Mutations in a nanobody designed against a Caulobacter LprI-like domain

The starting design was a 116-residue nanobody (VHH) placed against a helical face of a lysozyme inhibitor LprI-like N-terminal domain-containing protein from an unclassified Caulobacter. All structures and binding effects described here were predicted by computation, and none was measured.

Target sequence: MEQVQCFAGSRVAEDARLNRVYKALMARLKPAQRLALRDEQRAWIKDRDAACLPYYDETQYGQQGKVDGEECIIDRTILRANALARIGRR

Starting nanobody: EVQLVESGGGLVQAGGSLGLSCSASGLDVSDSINGWYRQAPGKQREFVARISVIGNTKYADTVKGRFTISRDNAKNTVYLQMNSLKPEDTAVYYCSSTTWDFTTYWGQGTLVTVSS

The two are predicted to dock like this:
């Protein structure tokens, strides 16, 4: 149970990191590249939320599912931020 | 090219132990979500264990307390230690890695047979 509270703090931190890396990359891109990255990021967010949403179904996973759902969001957010950071270093 | 190669499967007596390895190339296990699944004859592939990017582990209820997933980032390898094996654990075991783009890579599988 304390895992849900711990993950809430980690989710805020990892969302903030993703936003920082995304904004830094956007600032370096030309207008057409910015549009492409924005569209890719929007699609990625939808895909992340869809992939993690089933964990929040209490009829399937109970209260433990919220922990799994938050972990799912955090993991995928970390992976995306890392991927964008690699592009930014090029 | 991404490759995941399982090893360590075999025949073992009930109550025994077996360690599986999943050696990765073409991706870093430290930058992916890694898991183990298994498929018994005539059954659907089922979740066994998962290790998150930050190192948290999760197990199916049927293996909790008996199986341990771990990761060695330096060797780019994921492990599944299986203790107190039961005939019901007989299956082909697959490792998986999921990357940022939701692509899941699978190994070829390694057969574990637990005899009475």
């Amino acid at each position: 149970m304390e895992q849900v509270q711990c993950f809430a703090g980690s989710r805020v931190a990892e969302d903030a990191r993703l936003n920082r890396v995304y904004k830094a990359l956007m600032a370096r891109l030309k207008p057409a590249q910015r549009l492409a990255l924005r569209d890719e990021q929007r699609a990625w967010i939808k895909d992340r939320d869809a992939a993690c949403l089933p964990y929040y179904d209490e009829t399937q996973y109970g209260q433990q599912g919220k922990v799994d759902g938050e972990e799912c969001i955090i993991d995928r957010t970390i992976l995306r931020a890392n991927a964008l950071a690699r592009i930014g270093r090029r | 090219e991404v490759q995941l190669v399982e090893s360590g499967g075999g025949l073992v007596q009930a109550g025994g132990s077996l360690g599986l390895s999943c050696s990765a190339s073409g991706l870093d296990v430290s930058d992916s979500i890694n898991g183990w699944y298994r498929q018994a004859p005539g059954k659907q592939r089922e979740f066994v264990a998962r290790i998150s990017v930050i190192g948290n582990t999760k197990y199916a209820d049927t293996v909790k307390g008996r199986f341990t997933i771990s990761r060695d980032n330096a060797k780019n390898t994921v492990y599944l230690q299986m203790n107190s094996l039961k005939p019901e654990d007989t299956a082909v075991y697959y490792c998986s890695s999921t990357t940022w783009d939701f692509t899941t890579y699978w190994g070829q599988g390694t057969l574990v047979t637990v005899s009475s």

Residues are numbered sequentially along each chain, not by an antibody scheme. In CDR1, Asp31 bound target Asn82 and Arg86, and Ile33 lay against target Asp75 and Leu79. In CDR2, Val53 contacted target Asp75, Ile78 and Leu79, while Asn56 and Lys58 paired with target Glu71 and Asp68, respectively. In CDR3, Trp100 and Phe102 both rested against target Trp44 and nearby side chains. Each mutant was compared with the parent sequence, meaning the best design up to that point.

Mutant 1. D31Q replaced the aspartate that formed a hydrogen bond with target Asn82 and a salt bridge with Arg86, and S52V replaced a CDR2 serine that grazed target Glu71 and Asp75. Predicted binding was greatly reduced. No reliable complex emerged, leaving the cause unresolved.

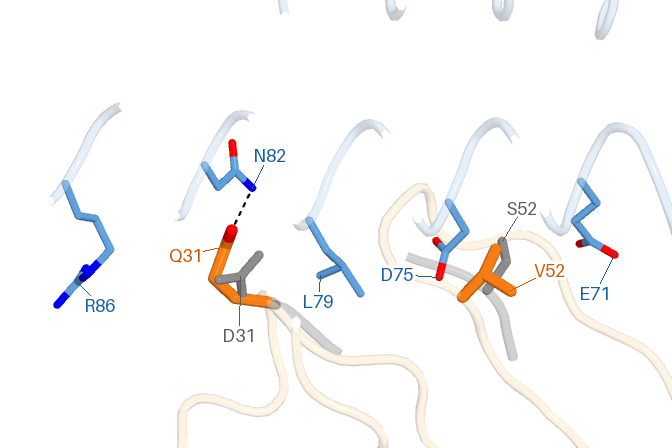
D31Q and S52V near target Glu71, Asp75, Asn82 and Arg86, with old side chains gray, new ones orange and target residues blue. Dashes in these pictures mark polar contacts in a single prediction; only those that persist from model to model count as bonds in the text.

Mutant 2. D31Q was paired with N56R, at the asparagine hydrogen-bonded to target Glu71. Predicted binding was essentially unchanged, and the parent sequence was kept. Gln31 hydrogen-bonded to target Asn82 and Arg86, while Arg56 formed a salt bridge with Glu71 and reached Phe7. One ionic pair gained may have offset another lost.

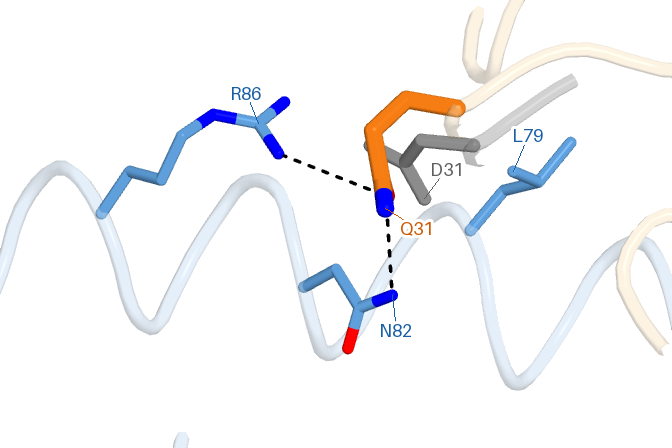
D31Q with target Leu79, Asn82 and Arg86.

Mutant 3. D31E lengthened the acid facing target Asn82 and Arg86, and K58R altered the salt-bridge partner of target Asp68. The pair was expected to reduce affinity sharply. The nanobody could not be placed with confidence although both charges were conserved, suggesting that length or shape mattered at one site or both.

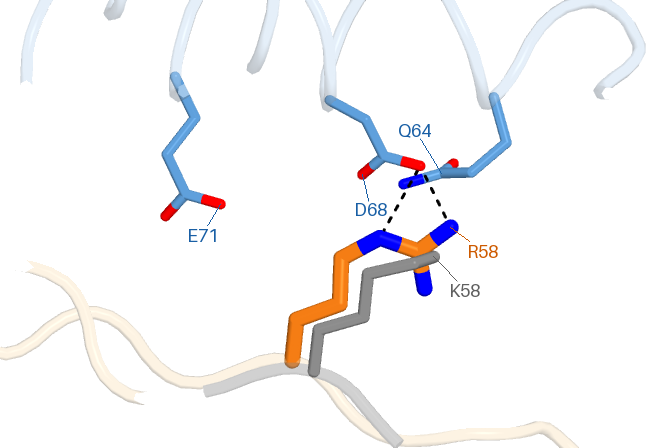
K58R with target Gln64, Asp68 and Glu71.

Mutant 4. I54T changed a CDR2 residue in marginal contact with target Asp75 and Ile78. W100M removed the indole lying against target Trp44, Leu79, Arg80 and Ala83. Predicted binding was strongly reduced, with no dependable binding mode. A flexible methionine probably could not replace the broad ring, although I54T may have contributed.

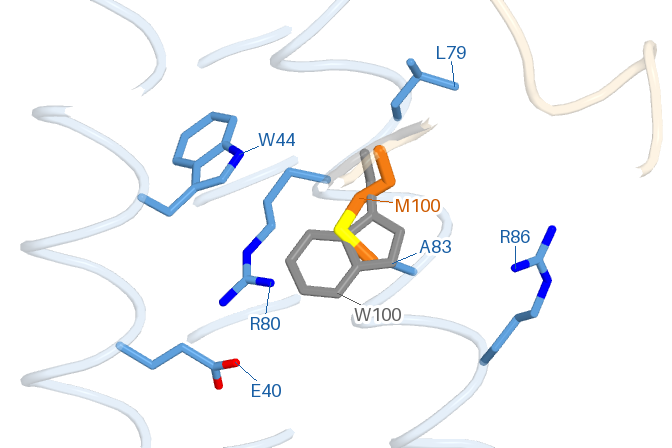
W100M with target Trp44, Leu79, Arg80 and Ala83.

Mutant 5. S52V and N56R were combined, altering the serine at the edge of target Glu71 and Asp75 and the asparagine bonded to Glu71. Predicted binding was improved, and this mutant became the parent sequence. Val52 packed against target Asp75, and Arg56 formed salt bridges with both acids, although nanobody Val53 lost its packing and backbone hydrogen bond to Asp75. Closer packing and complementary charge plausibly acted together, since neither mutation had helped alongside D31Q.

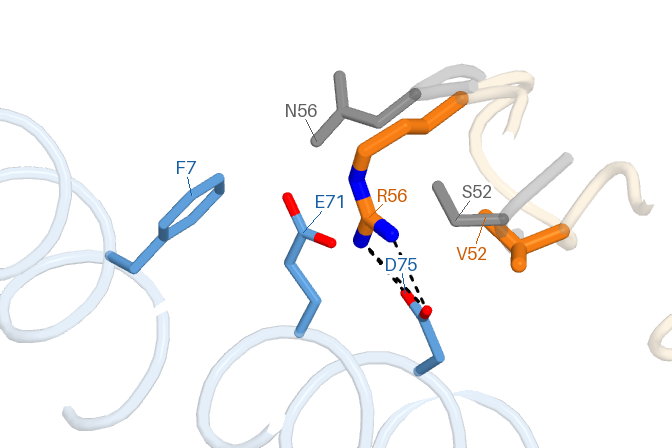
S52V and N56R with target Phe7, Glu71 and Asp75.

Mutant 6. V53I enlarged the valine touching target Ile78 and Leu79, and R56K replaced the arginine bridging target Glu71 and Asp75. These conservative changes were expected to reduce affinity markedly, and they gave no trustworthy complex. Lysine may have spanned the two acids less well than a guanidinium group, or isoleucine may have crowded the helix.

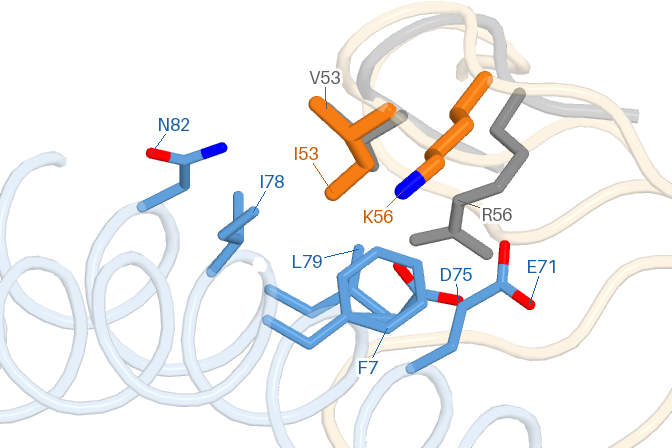
V53I and R56K with target Glu71, Asp75, Ile78 and Leu79.

Mutant 7. S32G and I33L changed two CDR1 residues at target Leu79, which the serine brushed and the isoleucine packed against. Predicted binding was reduced. The contacts were much the same afterward and did not explain the loss, though glycine may have loosened the loop.

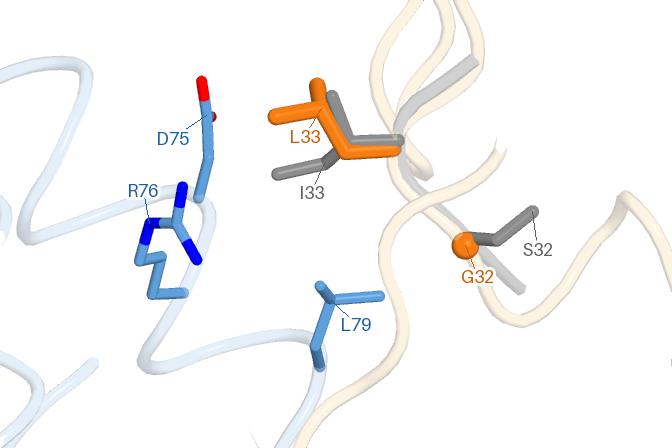
S32G and I33L with target Asp75, Arg76 and Leu79.

Mutant 8. I33F put a ring in place of the isoleucine on target Leu79, and V52A shortened the valine on target Asp75. Predicted binding was severely reduced, and the nanobody's position became uncertain. Excess bulk at one site or lost packing at the other could have been responsible.

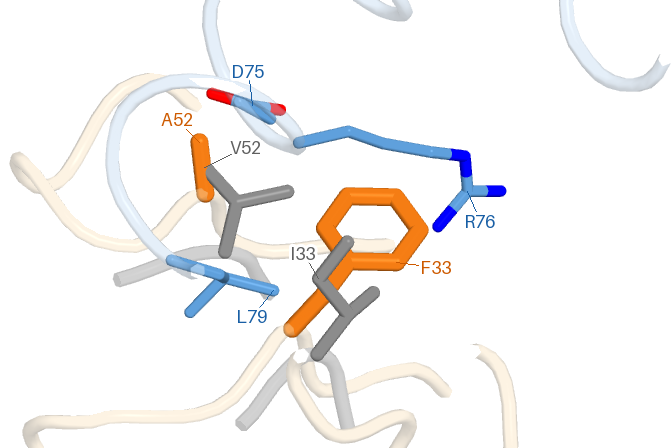
I33F and V52A with target Asp75, Arg76 and Leu79.

Mutant 9. I33L, at the contact with target Leu79, accompanied F102Y, at the ring surrounded by target Trp44, Asp47, Arg48, Ala51 and Arg76. This mutant was expected to reduce affinity greatly. No convincing complex was found. The added hydroxyl may have fitted poorly, but I33L had also been part of the loss in mutant 7.

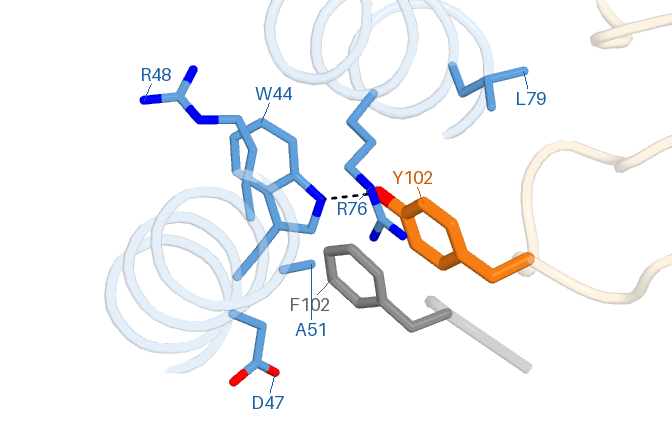
F102Y with target Trp44, Asp47, Arg48, Ala51 and Arg76.

Mutant 10. S32R replaced the serine skirting target Leu79, and V52S reverted the valine that rested on target Asp75. Predicted binding was reduced. Arg32 gained no substantial contact, and Ser52 only grazed Asp75. In CDR3, Trp100 reached target Glu40 but lost its backbone hydrogen bond to Trp44, and Phe102 no longer packed against Trp44. The loss may therefore have involved both loops.

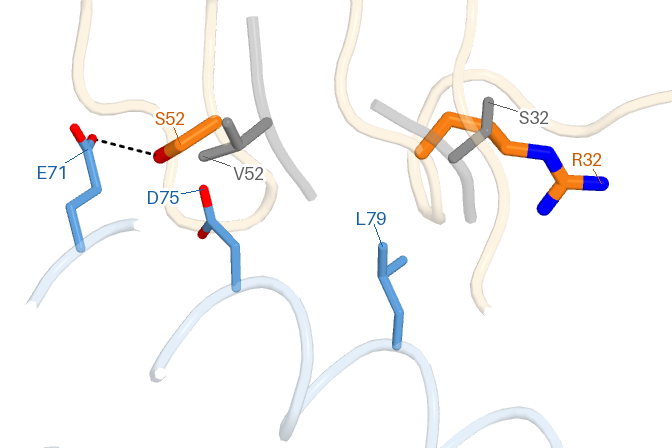
S32R and V52S with target Glu71, Asp75 and Leu79.

Mutant 11. V52S again removed the valine on target Asp75, this time with T98I at a CDR3 threonine lightly touching target Arg76 and Leu79. Predicted binding was greatly reduced. Ile98 remained peripheral, Ser52 made little contact, and Arg56 lost its salt bridge to Asp75, although nanobody Arg50 gained one with target Glu71. Together with mutant 10, this suggested that Val52 supported the interface, though neither mutant isolated it.

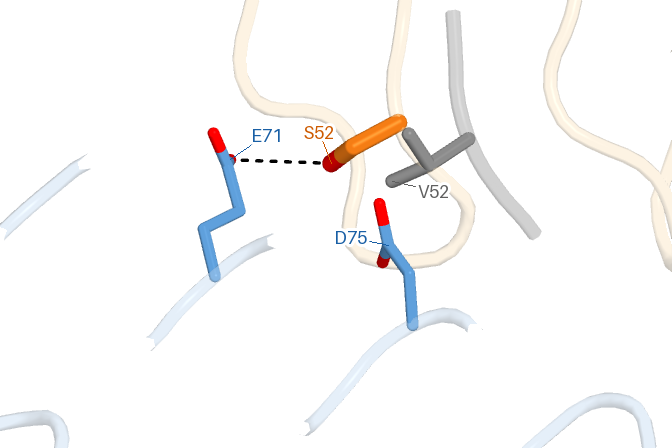
V52S with target Glu71 and Asp75.

Mutant 12. R56N withdrew the charge from target Glu71 and Asp75, and W100Y changed the ring contacting target Trp44, Leu79, Arg80 and Ala83. The combination was expected to reduce affinity substantially and yielded no reliable arrangement. Because the starting design had accommodated Asn56, the smaller ring was a plausible cause, compounded by the lost salt bridges.

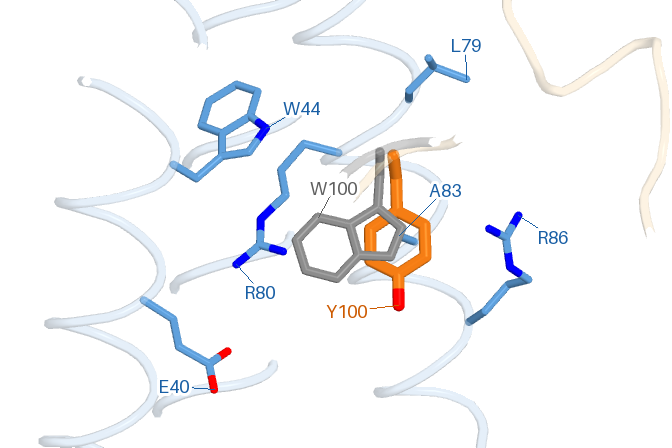
W100Y with target Trp44, Leu79, Arg80 and Ala83.

Mutant 13. D31W and V53W placed tryptophans at the polar contact with target Asn82 and Arg86 and the aliphatic contact with target Ile78 and Leu79. Predicted binding was sharply reduced, with no well-defined complex. Two indoles may have been too bulky for this stretch of helix.

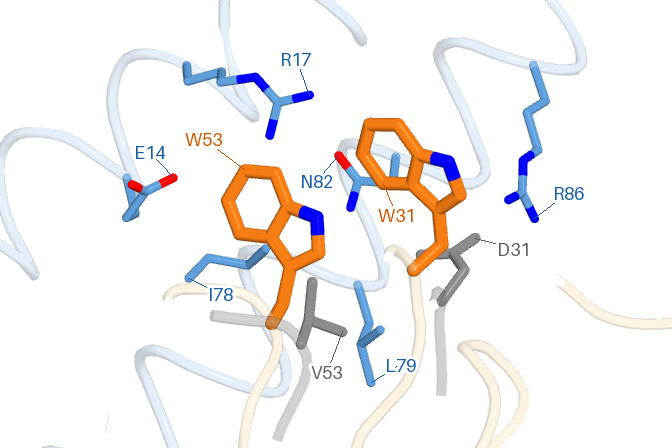
D31W and V53W with target Ile78, Leu79, Asn82 and Arg86.

Mutant 14. R56S replaced the arginine paired with target Glu71 and Asp75, and K58R the lysine that by then bridged target Asp68 and Glu71. Predicted binding was again much reduced, and the placement was unreliable. Serine lacked the reach and charge to pair with the acids, and Arg58 evidently did not compensate.

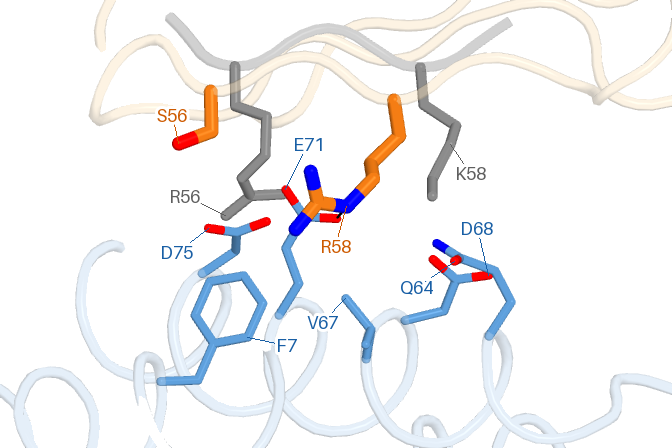
R56S and K58R with target Asp68, Glu71 and Asp75.

Mutant 15. S32I enlarged the serine at the margin of target Leu79, and R56Y exchanged the arginine on target Glu71 and Asp75 for a neutral ring. The mutations were expected to reduce affinity strongly. No credible binding mode remained, possibly because tyrosine could not form the salt bridges.

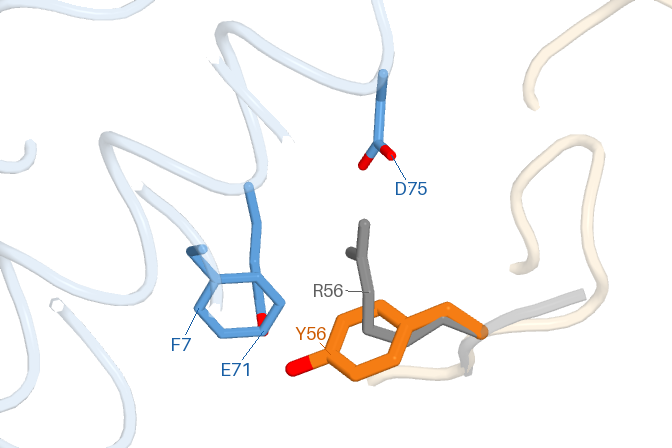
R56Y overlaid on the parent complex, with target Phe7, Glu71 and Asp75.

Mutant 16. D31Q, at the aspartate bound to target Asn82 and Arg86, was combined with T99K, at a CDR3 threonine grazing target Leu79. The pair was expected to enhance affinity and was carried into the parent sequence. Gln31 both hydrogen-bonded to and packed against Asn82 and Arg86, while Lys99 only brushed target Arg76 and Leu79. Nanobody Ile33 and Trp100 gained contacts with target Arg76 and Glu40, respectively. The longer glutamine may have fitted more closely, but it had not helped in mutants 1 and 2, so the gain could not be assigned to it alone.

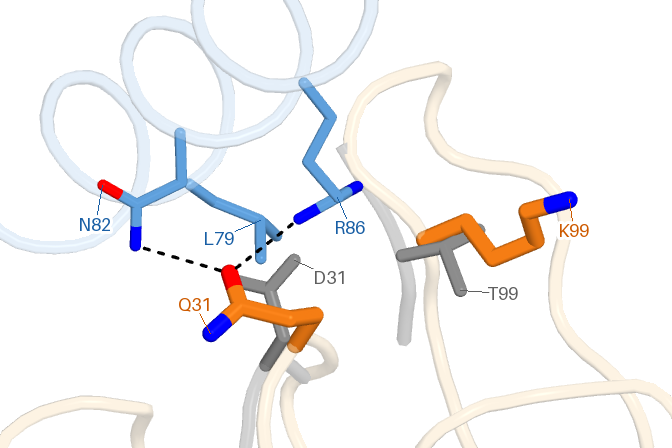
The D31Q and T99K mutant near target Leu79, Asn82 and Arg86.

Mutant 17. Q31W replaced the glutamine bonded to target Asn82 and Arg86, and K58L the lysine paired with target Asp68 and Glu71. Predicted binding was severely reduced, and no dependable complex was obtained. Hydrophobic side chains probably left these polar target residues without suitable partners.

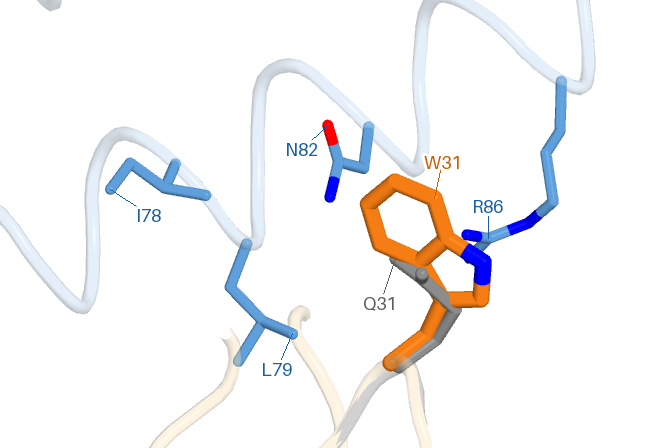
Q31W overlaid on the parent complex, with target Ile78, Leu79, Asn82 and Arg86.

Mutant 18. S32N changed the serine bordering target Leu79, and R56E reversed the charge facing target Glu71 and Asp75. This mutant was expected to reduce affinity greatly and could not be positioned reliably. Repulsion between Glu56 and the target acids was the likeliest reason.

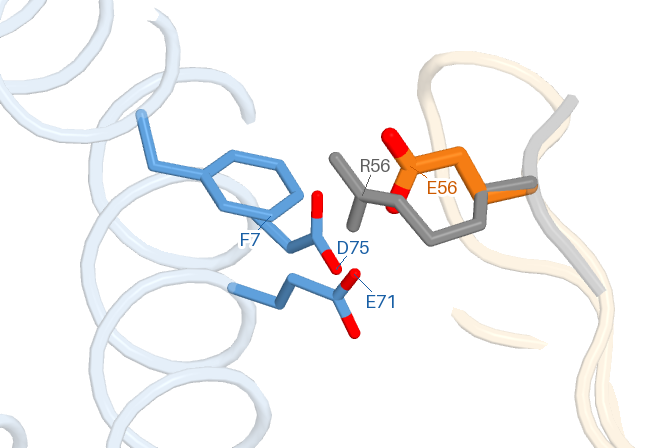
R56E overlaid on the parent complex, with target Phe7, Glu71 and Asp75.

Mutant 16 was the best design overall, differing from the start by D31Q, S52V, N56R and T99K. Its predicted binding was greatly improved over the starting design, although confidence in the modelled interface was only moderate.

Final nanobody: EVQLVESGGGLVQAGGSLGLSCSASGLDVSQSINGWYRQAPGKQREFVARIVVIGRTKYADTVKGRFTISRDNAKNTVYLQMNSLKPEDTAVYYCSSTKWDFTTYWGQGTLVTVSS

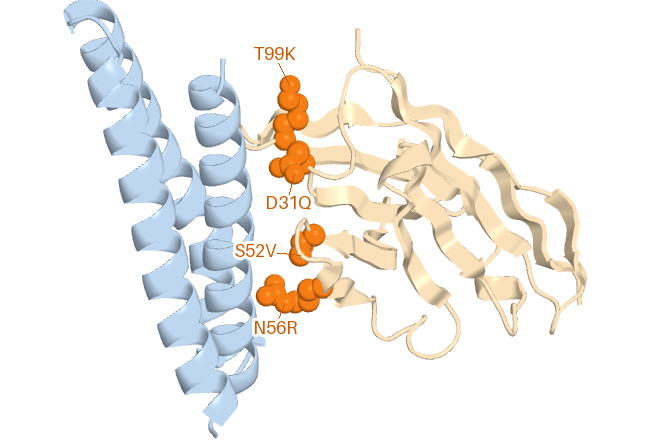
The final complex, with the target pale blue, the nanobody pale orange and the side chains that differ from the start as orange spheres.

The predictions favored positive charge against the target's acidic row of Asp68, Glu71 and Asp75, supplied by nanobody Arg56 and Lys58. They favored modest branched side chains along the same helix, with nanobody Val52 on target Asp75, Val53 on Ile78, and Ile33 on Arg76 and Leu79. Nanobody Trp100 and Phe102 provided the aromatic contacts around target Trp44, Arg76 and Arg80. Position 31 suited a hydrogen-bonding partner for target Asn82 and Arg86, with glutamine in the best design, while the contacts left the role of Lys99 unclear.

The predictions disfavored replacing Arg56, Lys58 or either CDR3 aromatic residue, even conservatively, and placing large rings at nanobody positions 31, 33 or 53. No mutant altered at position 32 improved on its parent sequence. Because every mutant carried two mutations, these preferences for individual positions remained inferences.